# Minibinder edits against a bacterial O-acetyl-ADP-ribose deacetylase

The binder covered a patch of bacterial O-acetyl-ADP-ribose deacetylase made up of a short helical stretch and the neighboring loops and strands. This surface mixed proline and aromatic rings with polar and charged side chains. All structures and outcomes here were computed, so even plausible effects on binding remain unmeasured predictions.

Target sequence: MASIEVIQGDITTLSLDAIVNAANKCMLGGGGVDGAIHRAAGPQLLEACRAVPIVRGDVRCPTGECRITPGFNLPARYVIHTVGPVWDGGGYGEREQLASCYRNALSIAASHKLKTIAFPAISCGVYGFPIDEASRISITTIRHFFETSPSTVQTVTLVAFNDELFRQWKETLAM

Starting binder, 75 residues: SDAEDRRKRAEIHALNAAVLEGDLPPEERDRYMERMYSLEIDLNRDDPDGREAIELARAAFRAQREREERERRRR

The predicted pose of the binder on its target:
């Protein structure tokens, strides 16, 4: 039976098949968890991201989509980069775009026959997605994936960067 | 062996730290990057999918360096 776990901690230390990076569209680094992942993985991660094809302008990964790279110096085998929506009130498809991040990351993990994957709180930092809604979307999307898409994925770990997010995820998971 | 793999991981960490310090001449930085790719490919010898992913990243790195060198020559 596949499961969801919630922890508070540092996603870059996890020895899993994949960790998810909250990237931006150009995929060339940033602050927050993206910066931490790049620092821990080392400079090869940036080089791999630079090699991801541009789809338009300077965009390598549109909002809601995912791209996969090796983990390099991370304990995790892979990094799945996803771009969450910037919250602007909820009238621009932000909820579906966030759900797409989780769904697409899980689909890539399944296609690579991965068993374990960890997610940060996509869009909940400077992108401003309300934590209560983001928590519901993440857990709902992951549960739906488990119910409808049998795969190798056995454990999804949700990694909170602070107490507020940790408590919110725990409350949502209990429902 | 486990001891050899531990030495390879330690070498990767040392090379990584040197590149992140940011003071290397470009050609030395590229040599360190190449060495890290080689060590990672060997460490993933029993994981064909993981090894292939690193080999593709190495090829992309080389292609990017060649493009940058060609652009510098055109100026």
């Amino acid at each position: 039976m596949a499961s969801i776990e919630v922890i508070q901690g540092d996603i870059t230390t996890l020895s899993l098949d994949a960790i998810v990076n909250a990237a931006n569209k150009c995929m060339l680094g940033g602050g927050g968890v993206d910066g931490a992942i790049h620092r821990a993985a080392g400079p090869q991660l940036l080089e791999a991201c630079r090699a991801v094809p541009i789809v338009r302008g300077d965009v390598r990964c549109p909002t809601g989509e995912c791209r996969i790279t090796p983990g390099f110096n991370l304990p995790a085998r892979y990094v799945i980069h996803t771009v969450g929506p910037v919250w602007d009130g909820g009238g621009y498809g932000e909820r579906e775009q966030l759900a797409s991040c989780y769904r697409n990351a899980l689909s890539i993990a399944a296609s690579h026959k991965l068993k374990t994957i960890a997610f940060p709180a996509i869009s909940c930092g400077v992108y401003g997605f309300p934590i209560d809604e983001a928590s519901r979307i993440s857990i709902t999307t992951i549960r739906h994936f488990f119910e409808t898409s049998p795969s190798t994925v056995q454990t999804v770990t949700l990694v909170a960067f602070n107490d507020e997010l940790f408590r919110q995820w725990k409350e949502t998971l209990a429902m | 062996s486990d001891a050899e793999d531990r030495r390879k991981r330690a070498e990767i960490h040392a090379l990584n730290a040197a590149v992140l310090e940011g003071d290397l001449p470009p050609e030395e930085r590229d040599r360190y990057m190449e060495r890290m790719y080689s060590l990672e490919i060997d460490l993933n010898r029993d994981d064909p999918d993981g090894r292939e992913a690193i080999e593709l990243a190495r090829a992309a790195f080389r292609a990017q360096r060649e493009r940058e060198e060609r652009e510098r020559r055109r100026r």

At the start, the binder's first two helices met the target's P43, Q44, E47 and N73. A binder loop reached the target's R77, and the third helix lay against P70, F72 and E47. Each trial was made from the best design so far and compared with it.

## Trial 1: M33D

M33D, in the binder's second helix, greatly reduced predicted binding. The methionine had rested against the target's P43 and Q44, and with aspartate no reliable pose emerged. A short, charged side chain probably could not replace that nonpolar cover, especially near the target's acidic E47.

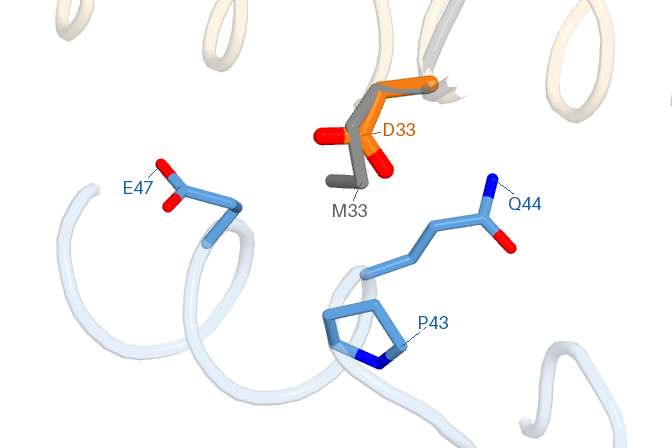
M33D laid onto the earlier pose near target P43, Q44 and E47, with the old side chain in gray, the new one in orange and target residues in blue. In every panel, a dashed line is a polar contact in that particular model; the discussion ignores those that don't recur across predictions.

## Trial 2: M33Y

With M33Y, predicted binding was also sharply reduced, and the binder could not be placed with confidence. Tyrosine has ample nonpolar surface, but its ring is broad and rigid. Together, the two substitutions suggested that the space beside the target's P43 and Q44 suited a slim, flexible, uncharged side chain.

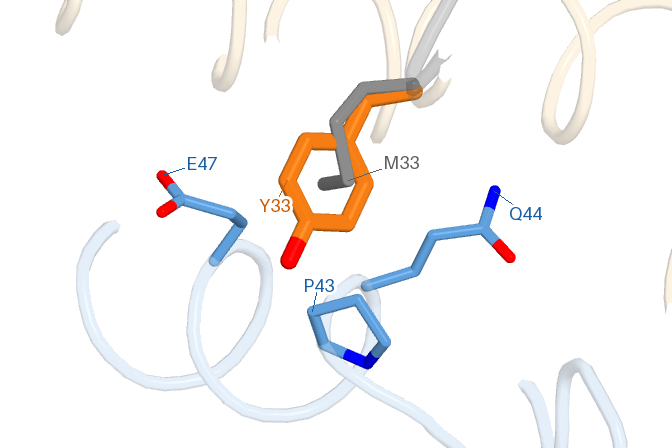
M33Y laid onto the earlier pose near target P43, Q44 and E47.

## Trial 3: E40K

E40K, further along the second helix, left predicted binding much reduced. The glutamate had formed a hydrogen bond with the target's Q44, whereas the lysine variant had no dependable pose. Lysine's extra length or reversed charge may have fitted this spot poorly.

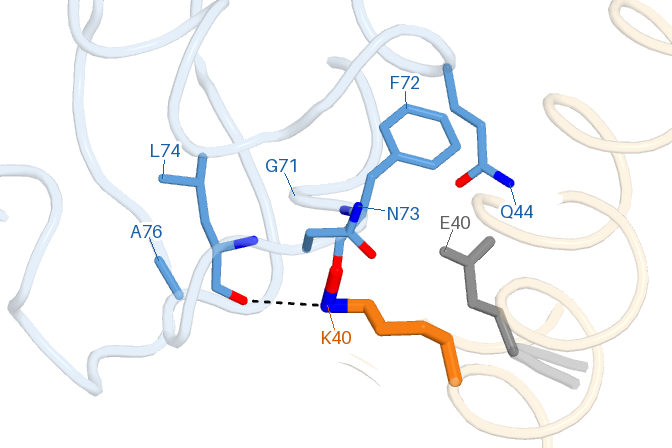
E40K near target Q44, F72, N73 and L74.

## Trial 4: E40T

Predicted binding was greatly improved by E40T. Threonine kept the hydrogen bond to the target's Q44 with a small, neutral side chain. Elsewhere, the binder's N16 and M36 gained contact with the target's P43, while its H13 lost a hydrogen bond to N73. Removing a long, charged group plausibly let the helices settle more snugly around P43. The edit was carried forward.

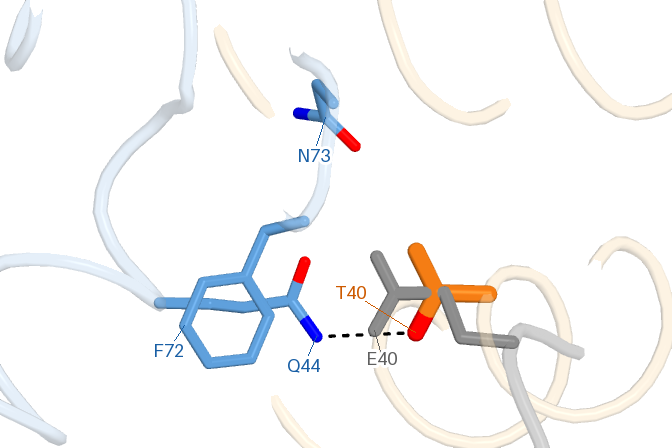
E40T near target Q44, F72 and N73.

## Trial 5: I12H

I12H, in the first helix, reduced predicted binding. Isoleucine had only grazed the target's N73, while histidine lay against it and formed a hydrogen bond with Q44. These added contacts did not explain the loss, though the cost of partly burying a polar ring might have contributed.

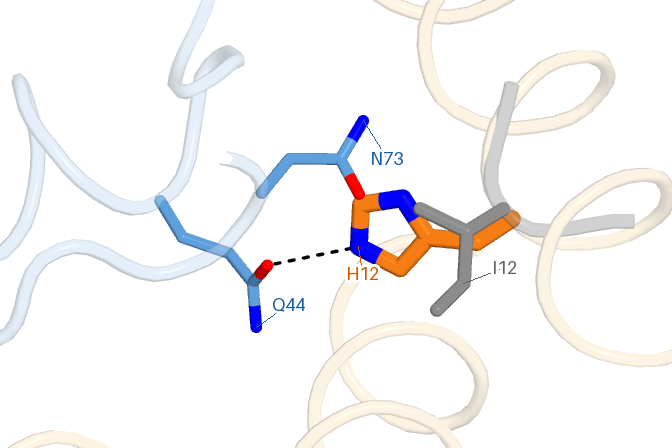
I12H near target Q44 and N73.

## Trial 6: V19A

Predicted binding was reduced when V19A shortened another first-helix side chain. Valine had touched the target's P43, but alanine made no lasting contact with the target. Proline's ring offers a nonpolar face, and a lone methyl group was probably too short to cover it.

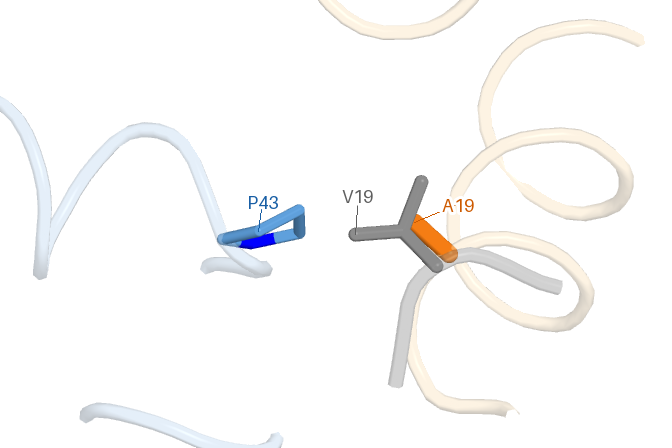
V19A near target P43.

## Trial 7: D47E

D47E, in the loop between the binder's second and third helices, reduced predicted binding by a wide margin. The aspartate had formed a salt bridge with the target's R77. Glutamate kept the charge, yet the complex could no longer be modelled reliably. Its additional methylene may have misplaced the carboxylate or unsettled the loop.

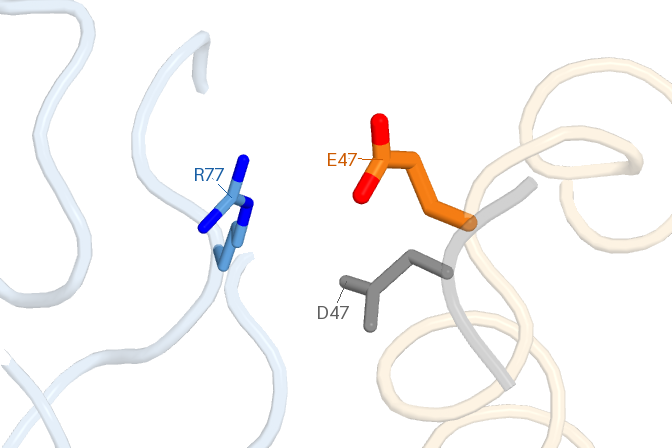
D47E near target R77.

## Trial 8: R65H

R65H, in the third helix, left predicted binding essentially unchanged. In the starting design this arginine had paired with the target's E47 while sitting close to the like-charged R50, but in the best design so far it had no persistent target contact. Histidine had none either, which probably explains the small effect. R65 was retained.

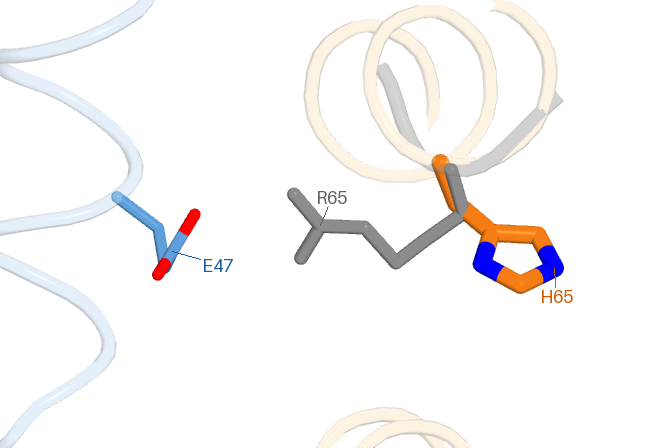
R65H near target E47.

## Trial 9: R29V

After R29V, in the second helix, predicted binding was reduced. The arginine had made a salt bridge with the target's E47, despite lying near the target's positive R50. Valine made no consistent contact. The lost attraction apparently outweighed any relief from repulsion.

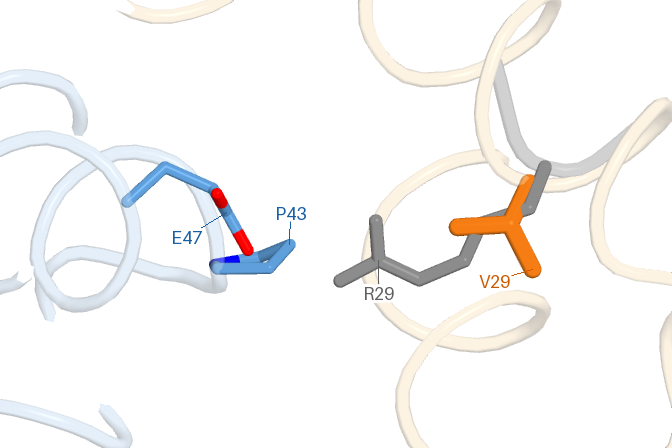
R29V near target P43 and E47.

## Trial 10: I54Y

The third-helix edit I54Y strongly reduced predicted binding. Isoleucine had nestled against the target's P70 and F72, and the tyrosine variant yielded no trustworthy pose. A compact aliphatic group suited those rings, whereas a longer aromatic one probably crowded them.

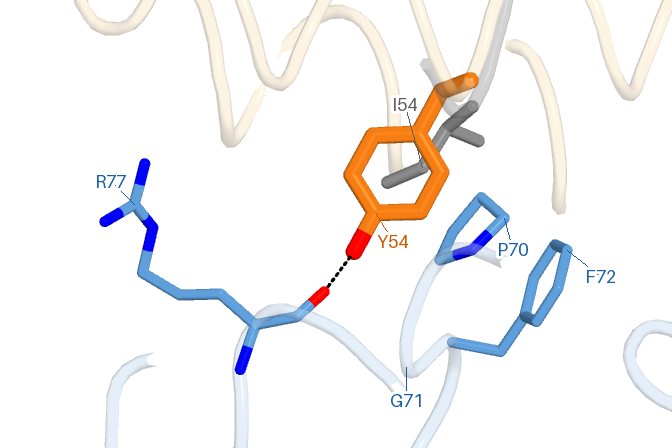
I54Y near target P70, F72 and R77.

## Trial 11: Y37F

Predicted binding was greatly reduced by Y37F, in the second helix. Tyrosine had leaned on the target's Q44. Phenylalanine, which lacks only the hydroxyl, kept that contact and also touched F72. The contacts offered no explanation for so large a drop.

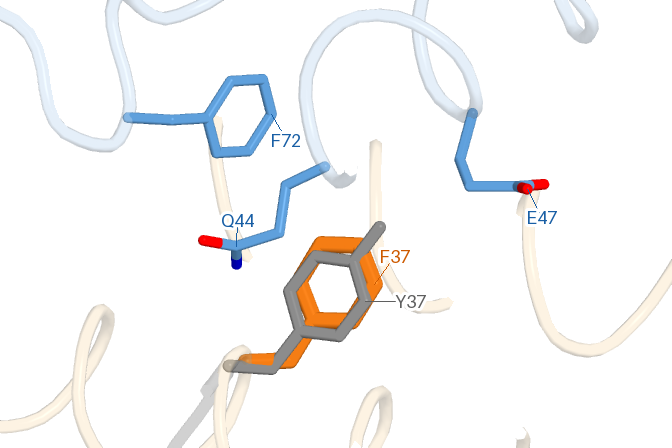
Y37F near target Q44, E47 and F72.

## Trial 12: G50L

G50L, in the third helix, improved predicted binding. Glycine had scarcely reached the target's R77 and Y78, whereas leucine sat against both and against P70. It likely filled vacant space lined by two rings and the hydrocarbon portion of the arginine. Leucine also favors helices more than glycine does, which may have helped. The best design so far now carried E40T/G50L.

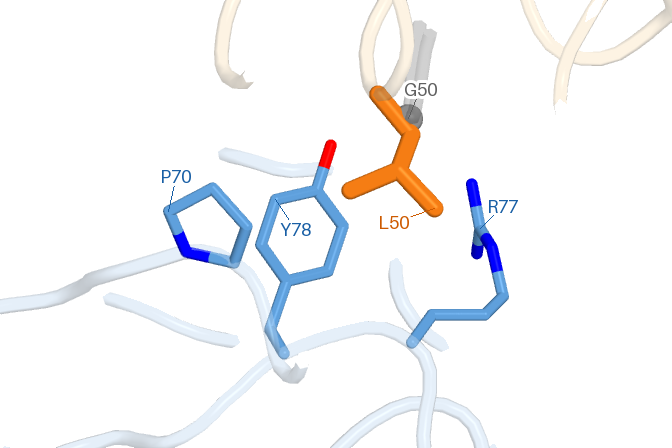
G50L near target P70, R77 and Y78.

## Trial 13: M36L

With M36L, in the second helix, predicted binding was improved. Methionine had contacted the target's P43, and leucine contacted both P43 and Q44. The binder's N16 also gained contact with the target's G42, while its T40 lost contact with F72. The branched, less flexible leucine may have fitted the target helix more closely. It joined the two earlier edits.

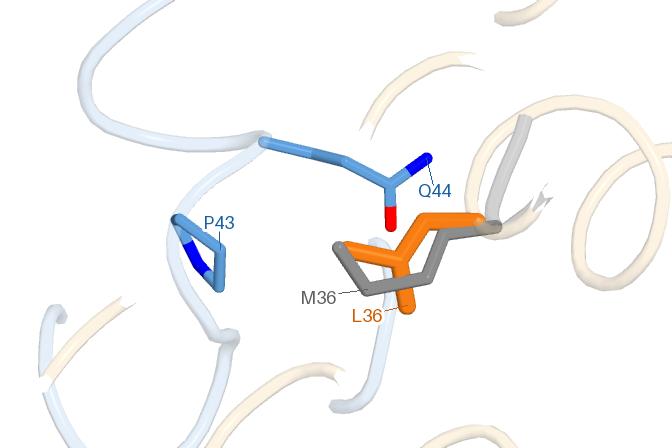
M36L near target P43 and Q44.

## Trial 14: Y37F

Y37F, now made on the E40T/G50L/M36L design, left predicted binding about unchanged. Phenylalanine again kept the contact with the target's Q44 and added F72. This time the binder's L36 also gained a backbone hydrogen bond to Q44, and its T40 regained contact with F72. The contrast with trial 11 suggested that the effect of losing the hydroxyl depended on the surrounding design. Y37 stayed in place.

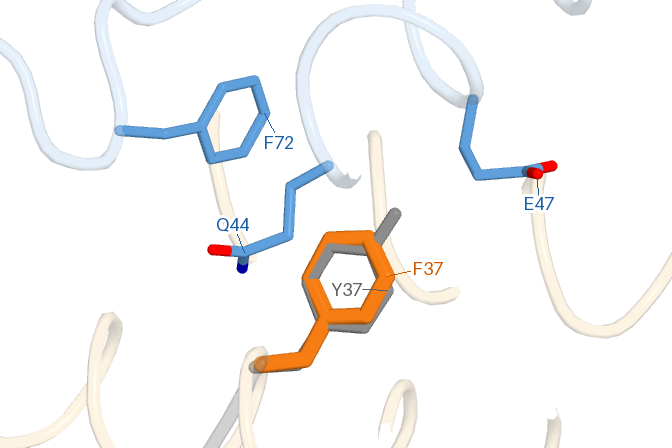
Y37F near target Q44, E47 and F72.

## Trial 15: D47L

Predicted binding was virtually unchanged by D47L in the binder's loop. The salt bridge to the target's R77 gave way to nonpolar contact with the same residue, so a negative charge was not essential in this design. Leucine, like aspartate, branches closer to the backbone than glutamate does, so shape may have mattered more than charge. However, D47E had been tried before G50L and M36L, which limits the comparison. The aspartate was kept.

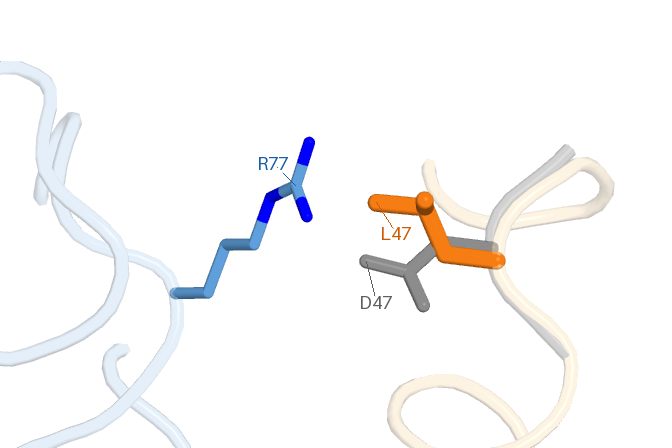
D47L near target R77.

## The resulting design

The best design overall was E40T/G50L/M36L. Its predicted binding was greatly improved over the start, and its interface was modelled with confidence.

Final binder sequence: SDAEDRRKRAEIHALNAAVLEGDLPPEERDRYMERLYSLTIDLNRDDPDLREAIELARAAFRAQREREERERRRR

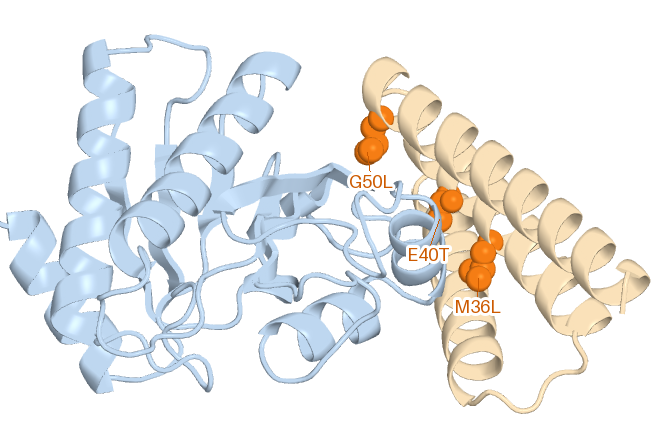
The whole final complex, with the target in pale blue, the binder in pale orange and the side chains that differ from the start as orange spheres.

## What this target wants from a binder

The predictions favored close, mostly nonpolar cover over the target's P43 and Q44, supplied by the binder's N16, V19, L20, M33, L36 and Y37. Methionine was preferred at position 33, leucine at 36 and valine over alanine at 19. Position 40 did best with a small, neutral threonine that could hydrogen-bond to Q44.

On the patch formed by the target's P70, F72, R77 and Y78, the predictions favored aliphatic side chains, with leucine at binder position 50 and isoleucine at 54. Among the charged contacts, the binder's R29 was worth keeping opposite the target's E47. Binder position 47 could meet the target's R77 with either aspartate or leucine, and position 65 tolerated histidine.

The predictions argued against tyrosine at binder positions 33 and 54, aspartate at 33, lysine at 40, glutamate at 47 and histidine at 12. Tyrosine was the safer choice at 37, where phenylalanine was at best neutral. Extra contacts alone did not guarantee better predicted binding.